# Substitutions in a minibinder against a streptococcal DUF4325 protein

The target was a DUF4325 domain-containing protein from Streptococcus.

Target sequence: MKEIKLTFKKTYISLAGNPEGKEIFKNQIKPYIQDEEKIKLIFPPEIENVASSFFQGLFEEELEKIGKKRVESKYTLVFENENLDYSIKEAID

Starting minibinder sequence: MKTVTVNLKNESETFDLPGVTVTAKFHKFSDGDVEVYLILDFPDGRPDMMGDVILSPDETVKEAKIDNLTMTATLDPDSEDKDVTVEVAEN

Backbone model:
């Protein structure tokens, strides 16, 4: 399982914006993944909330490429903030 | 209070309020829904924040609280460019 810890140019407490999610995928996920890998995405501890639009942007390209079921099995979301517990299934619903 | 307009041709507006720089951004989804989101940039080093609303022809006015600000976004459903009036006020 490959681990990708997401980094943000600024420290954010909350994330939103479909284009913001798309940009993170393009720059931090897409160059480092293969179609058949299991991926753990790690959100840094300062993040306290993530809007659905951000997740939609983050996974848009993968959903188009391999479909919802395969995205659900490929990705695991990990939040270093213990108060967050979004599943991949919730993120792409 | 500040009021700006974002749309398909002007997707970003940046303005200052006491203690924060705010950028309002526009995104249109393929199904015709529109997202407006704010990026709050704090010069004093506290963590920045984002928050959004999603507007549609069925729900043309939405409100969200982000930190101590209230955003009210109003979509003009008849606007060719999908004009959204974004009002941002301090609580």

All structures and binding effects below were computed, and however plausible, they remain unmeasured predictions.

## Y37F

Binder Tyr37, on strand 4, packed against target Gly17, Pro19 and Glu20 and formed a hydrogen bond to Glu20. Replacing it with Phe caused a large predicted loss relative to the starting design, which remained the template for further substitutions. The mutant could not be placed reliably on the target. Because Phe lacks only the hydroxyl, the bond to Glu20 was probably important.

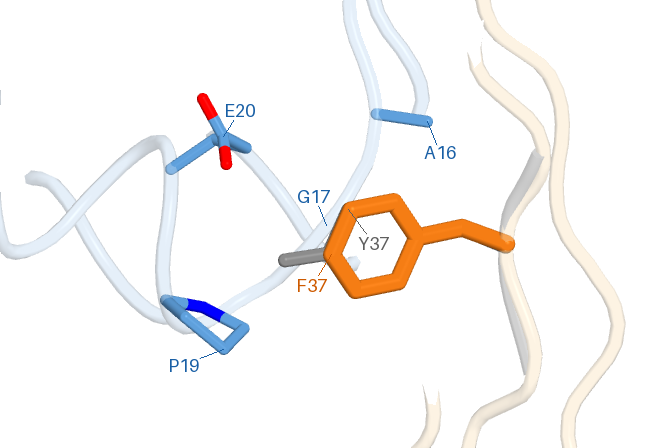
Y37F beside target Ala16, Gly17, Pro19 and Glu20, with the old side chain in gray, the new one in orange and target residues in blue. These views use one predicted model apiece and draw its polar contacts as dashes; the discussion ignores those that don't recur across predictions.

## Y37M

This substitution exchanged the same tyrosine, which lay against target Gly17, Pro19 and Glu20, for a flexible, nonpolar methionine. Predicted affinity fell sharply, and no dependable binding mode emerged. Met offers neither a flat ring nor a donor for Glu20, so hydrophobicity alone appeared insufficient here.

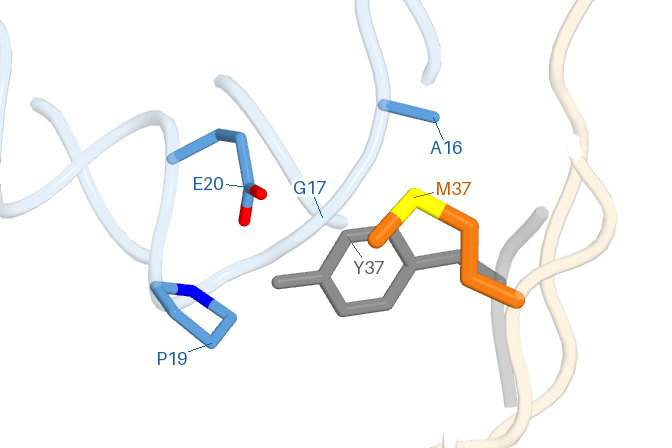
Y37M with target Ala16, Gly17, Pro19 and Glu20.

## Y37W and D52M

Binder Tyr37, the partner of target Glu20, became Trp. Binder Asp52, a loop residue that touched target Ala16 and hydrogen-bonded to Ser53, became Met. The pair produced a large predicted loss and left the complex uncertain. Trp may have held its donor in the wrong place, and Met lacks the carboxylate that bonded to Ser53, but the two effects could not be separated.

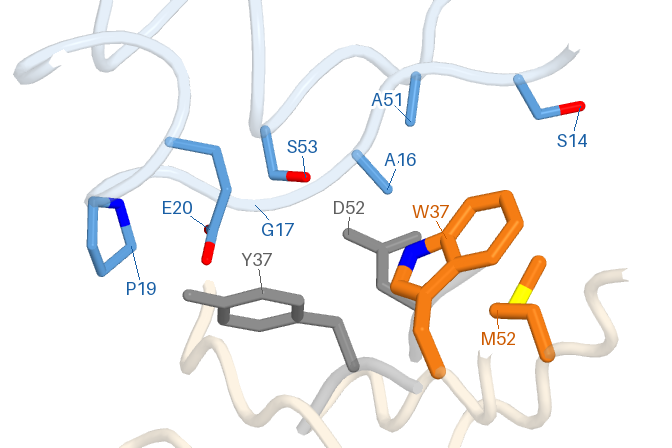
Y37W and D52M among target Ser14, Ala16, Gly17, Pro19, Glu20, Ala51 and Ser53.

## D52S

Binder Asp52, in contact with target Ala16 and Ser53, was shortened to Ser. The result was a predicted loss, with no trustworthy model of the contacts. Although Ser is polar, it may have been too short, or too weak an acceptor, to stand in for the carboxylate.

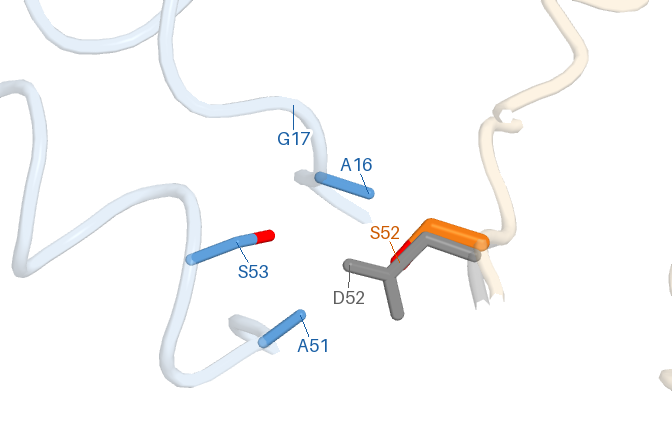
D52S near target Ala16, Gly17, Ala51 and Ser53.

## Y37N and I39Y

Asn replaced binder Tyr37 at its site against target Gly17, Pro19 and Glu20. Tyr replaced Ile39, which lay on the same binder strand and only grazed target Tyr12 and Glu20. Predicted affinity dropped steeply, and the binder's position was unresolved. Asn probably lacked the reach and surface of Tyr, although crowding at position 39 could also have contributed.

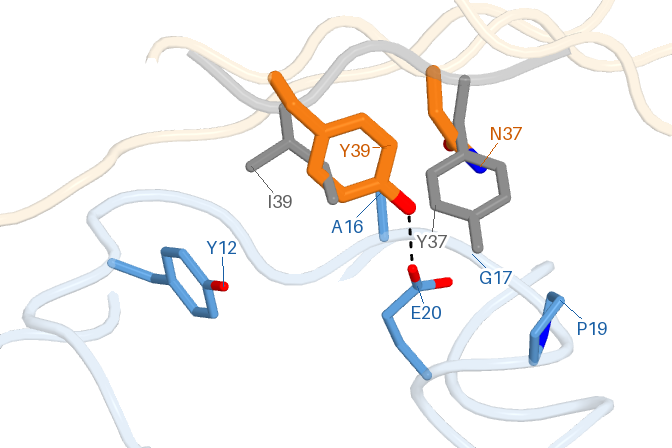
Y37N and I39Y with target Tyr12, Ala16, Gly17, Pro19 and Glu20.

## E35H

Binder Glu35, on strand 4, touched target Gly17 and made hydrogen bonds to Ser53 and to the backbone of Gly17 and Asn18. With His in its place, the predicted loss was large and no reliable complex was obtained. A carboxylate can accept bonds from several donors at once, which an imidazole probably could not reproduce.

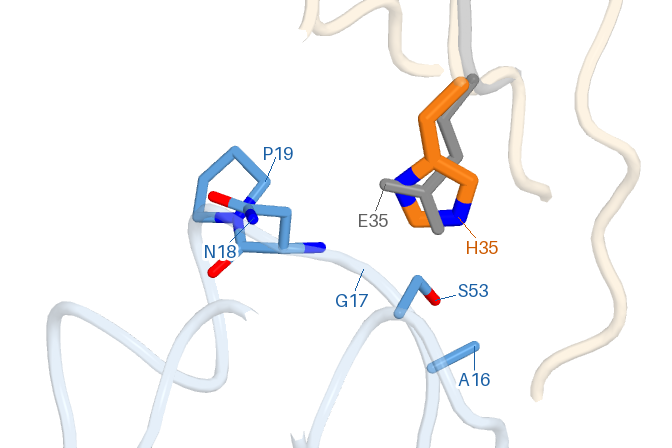
E35H, laid onto the template's pose, beside target Ala16, Gly17, Asn18, Pro19 and Ser53.

## D48M

Binder Asp48, on strand 5, packed against target Lys10 and Tyr12 and formed a salt bridge with Lys10, while its backbone paired with that of Thr11 and Ile13. Substitution with Met gave a predicted gain, and this mutant became the template.

Met48 kept the packing and backbone bonds without the salt bridge, and binder Pro47 gained contact with target Ile13. A nonpolar side chain may have suited the Tyr12 ring and the aliphatic part of Lys10 better, while binder Asp41 still supplied a countercharge.

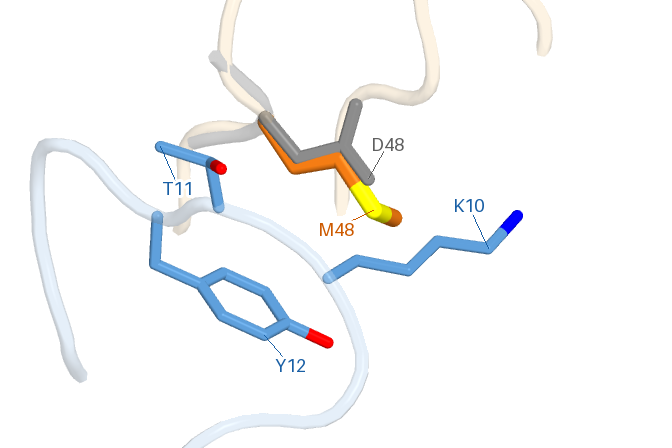
D48M against target Lys10, Thr11 and Tyr12.

## P47A

Binder Pro47, also on strand 5, rested against target Thr11 and Ile13. When it was changed to Ala, predicted affinity rose, and the substitution was carried forward.

The strand shifted register by one residue. Ala47 took over the packing on target Lys10 and Tyr12 and the backbone bonds to Thr11 and Ile13, while binder Met48 left Lys10 and, along with Arg46, touched Ile13. Elsewhere, binder His27 lost its bond to target Asn18, and binder Glu35 lost its bond to Gly17 but gained packing on Asn18. Proline has no backbone NH, so removing it probably allowed this new strand pairing.

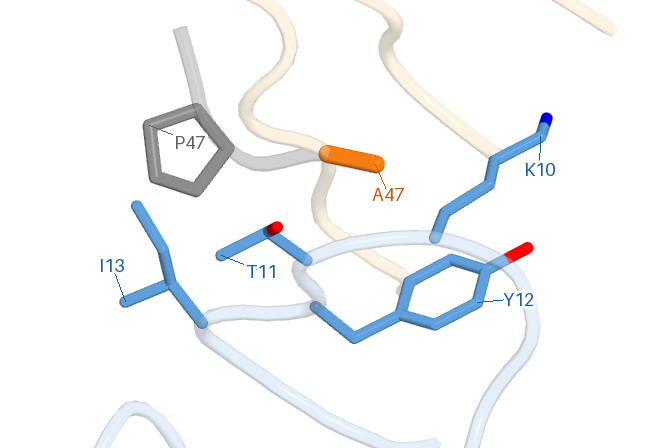
P47A alongside target Lys10, Thr11, Tyr12 and Ile13.

## H27Y

Tyr replaced binder His27, a strand 3 residue that packed on target Asn18 and Pro19. Predicted affinity was essentially unchanged, and the template was kept. Tyr27 stayed on Pro19 and reached target Lys22 with a hydrogen bond, but no longer packed on Asn18. These changes may have offset each other.

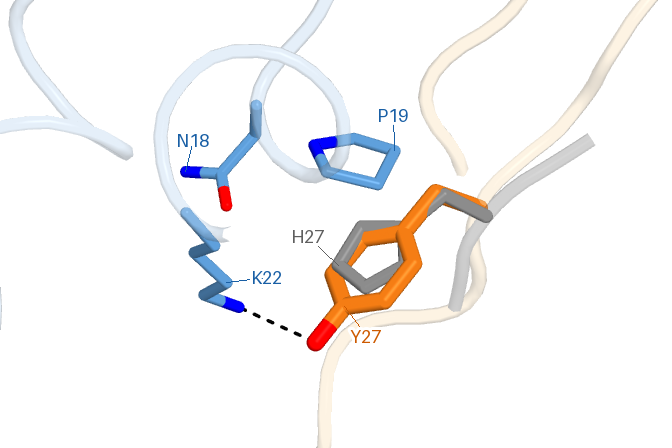
H27Y with target Asn18, Pro19 and Lys22.

## A47F and M48T

Binder Ala47, which touched target Lys10 and Tyr12 and paired with the backbone of Thr11 and Ile13, became Phe. Binder Met48, which lay on target Ile13, became Thr. A predicted loss followed, and neither substitution was retained.

The strand reverted to its earlier register. Thr48 made the backbone bonds and touched target Tyr12, Phe47 lay on Thr11 and Ile13, and binder Met49 moved from Tyr12 to Ile13. Binder His27 and Glu35 regained their earlier bonds to target Asn18 and Gly17. The reversal may have undone the benefit of P47A, but neither substitution could be singled out.

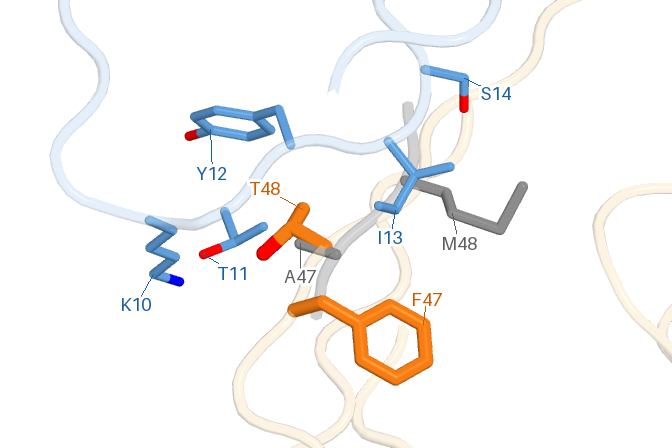
A47F and M48T along target Lys10, Thr11, Tyr12, Ile13 and Ser14.

## H27Y and E87R

Binder His27, on target Asn18 and Pro19, was again changed to Tyr, now together with Arg in place of Glu87, a strand 9 residue with no persistent target contact. This combination yielded a predicted gain and became the template.

Tyr27 packed on target Asn18, Pro19 and Lys22 and hydrogen-bonded to Lys22, whereas Arg87 remained outside the interface. Because H27Y alone had been neutral, the gain seemed to require E87R, by itself or in combination. The contacts did not reveal how it acted.

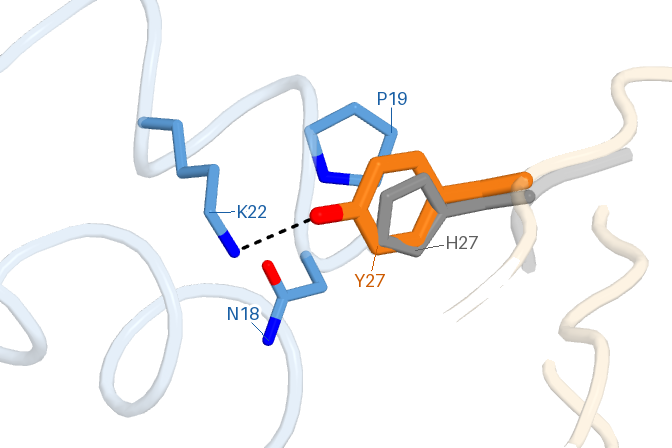
H27Y, from the double mutant, beside target Asn18, Pro19 and Lys22.

## A47F

Phe was introduced alone at binder Ala47, next to target Lys10 and Tyr12 and within the backbone pairing with Thr11 and Ile13. The mutant showed a large predicted loss.

Phe47 preserved those contacts, but binder Asp41 lost its packing and salt bridge with target Lys10. Binder Tyr27 also stopped packing on target Lys22, and a new salt bridge from binder Lys25 to target Glu20 did not compensate. The ring may have crowded Lys10 away from Asp41, suggesting that position 47 needed a small side chain.

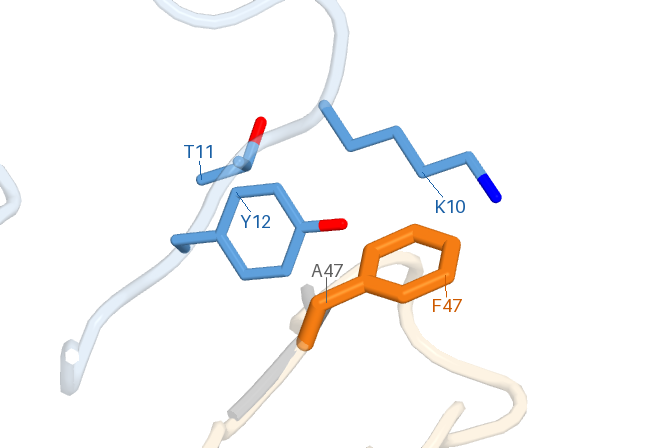
A47F against target Lys10, Thr11 and Tyr12.

## T21K and M50G

Binder Thr21, on strand 3 with no consistent target contact, became Lys. Binder Met50, on strand 5 and by then only brushing target Ser14 and Ala16, became Gly. Predicted affinity increased, and both substitutions entered the template.

Lys21 made no lasting contact, and Gly50 only skimmed Ala16, so the contacts left the gain unexplained. Met50 had packed extensively in the starting design, but Met49 had assumed that role with the register shift, which probably made it dispensable.

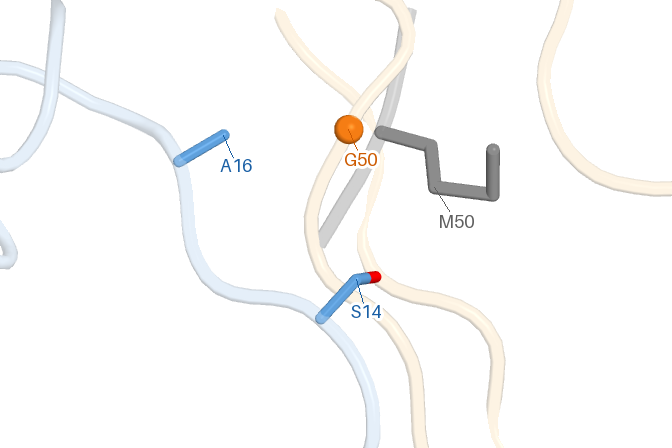
M50G near target Ser14 and Ala16.

## D41Y

Binder Asp41, on strand 4, packed on target Lys10 and formed a salt bridge with it. Changing it to Tyr lowered predicted affinity greatly.

Tyr41 still touched Lys10 but could not pair with its charge, and binder Ala47 lost contact with that lysine. A new bond from binder Asp52 to the backbone of target Gly17 did not make up the difference. As with A47F alone, a large predicted loss accompanied a broken salt bridge, which pointed to the value of this charge pair.

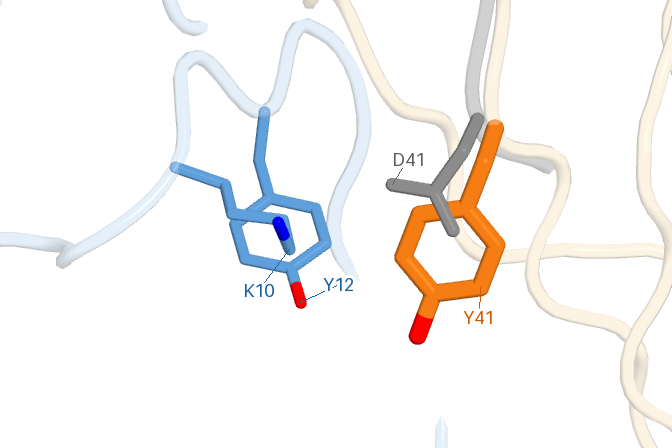
D41Y with target Lys10 and Tyr12.

## M49A

Binder Met49, on strand 5, packed against target Tyr12, Leu15, Ala16 and Glu20, and its backbone was hydrogen-bonded to Ser14. Truncation to Ala made little difference to predicted affinity, and the template retained Met.

Ala49 kept all these contacts except that with Glu20, while binder Tyr27 lost its bond to target Lys22. The position appeared to contribute mainly through its backbone and the base of its side chain.

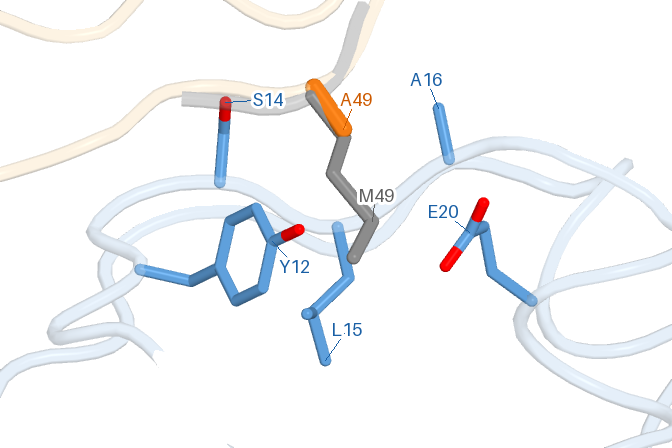
M49A among target Tyr12, Ser14, Leu15, Ala16 and Glu20.

## D52R

Arg replaced binder Asp52, whose remaining contact was a hydrogen bond to target Ser53. Predicted affinity fell markedly.

Arg52 both bonded to and packed on Ser53, and binder Glu35 also formed a bond to it, so the contacts did not account for the decline. Considered with D52S, the result suggested a preference for a short, acidic side chain over hydrogen bonding as such.

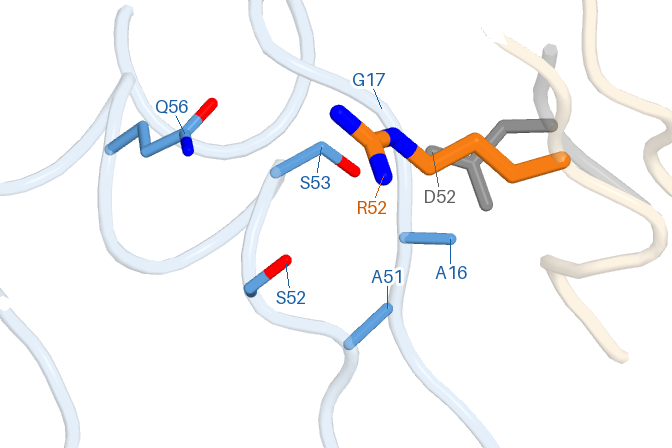
D52R near target Ala16, Gly17, Ala51, Ser52, Ser53 and Gln56.

## Y27K and R46K

Lys replaced both binder Tyr27, which packed on target Asn18 and Pro19 and bonded to Lys22, and binder Arg46, which lightly touched target Thr11 and Ile13 from strand 5. The outcome was a predicted loss, leaving the template unchanged.

Lys27 kept only the Pro19 packing and brought a positive charge close to target Lys22. Binder Lys46 packed on target Thr11, and binder Asp52 gained a bond to the backbone of target Gly17. Repulsion and lost ring contacts at position 27 were a plausible cause, although R46K was not tested separately.

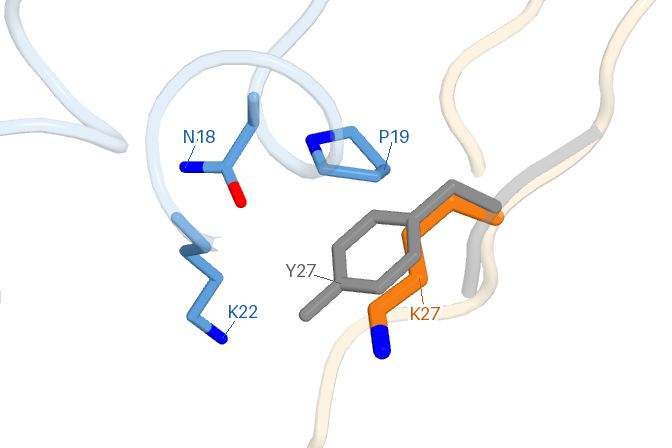
Y27K beside target Asn18, Pro19 and Lys22.

## Final design and interface preferences

The best design carried T21K, H27Y, P47A, D48M, M50G and E87R. It showed a large predicted gain over the starting design, and its interface was modelled with confidence.

Final sequence: MKTVTVNLKNESETFDLPGVKVTAKFYKFSDGDVEVYLILDFPDGRAMMGGDVILSPDETVKEAKIDNLTMTATLDPDSEDKDVTVRVAEN

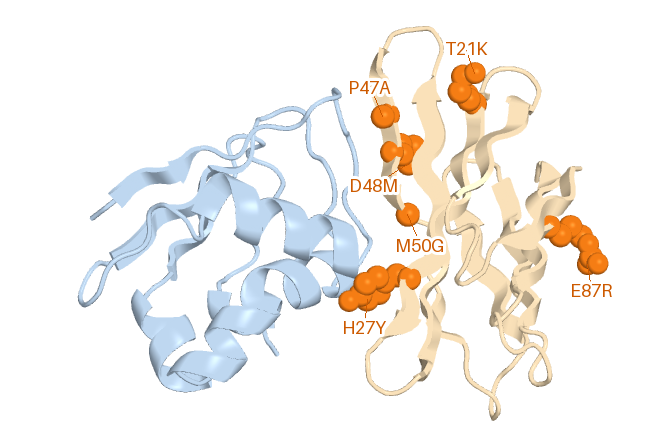
The final complex, with the target in pale blue, the binder in pale orange and side chains that differ from the start as orange spheres.

The predictions favored a binder strand paired with the backbone of target Thr11, Ile13 and Ser14, through binder positions 47 and 49. Position 47 was best served by a small residue with a backbone NH, such as Ala, rather than Pro or Phe. Nonpolar Met was preferred to Asp at position 48, although it was tested before the register shift. Position 49 accepted Met or Ala, and position 50 needed no side chain in the shifted register.

Around this strand, the predictions favored specific polar partners: binder Asp41 for target Lys10, binder Glu35 for the backbone at target Asn18, and binder Asp52 for target Ser53. Binder Tyr37 appeared to need both its ring, against target Gly17 and Pro19, and its hydroxyl, for Glu20. Position 27 accepted His or Tyr over target Asn18 and Pro19, beside binder Phe29, which touched Asn18 but was never varied. The changes to avoid, on these predictions, were removing the Tyr37 hydroxyl, replacing the carboxylates at 35, 41 or 52, adding bulk at 47 and, less certainly, placing a positive charge near target Lys22.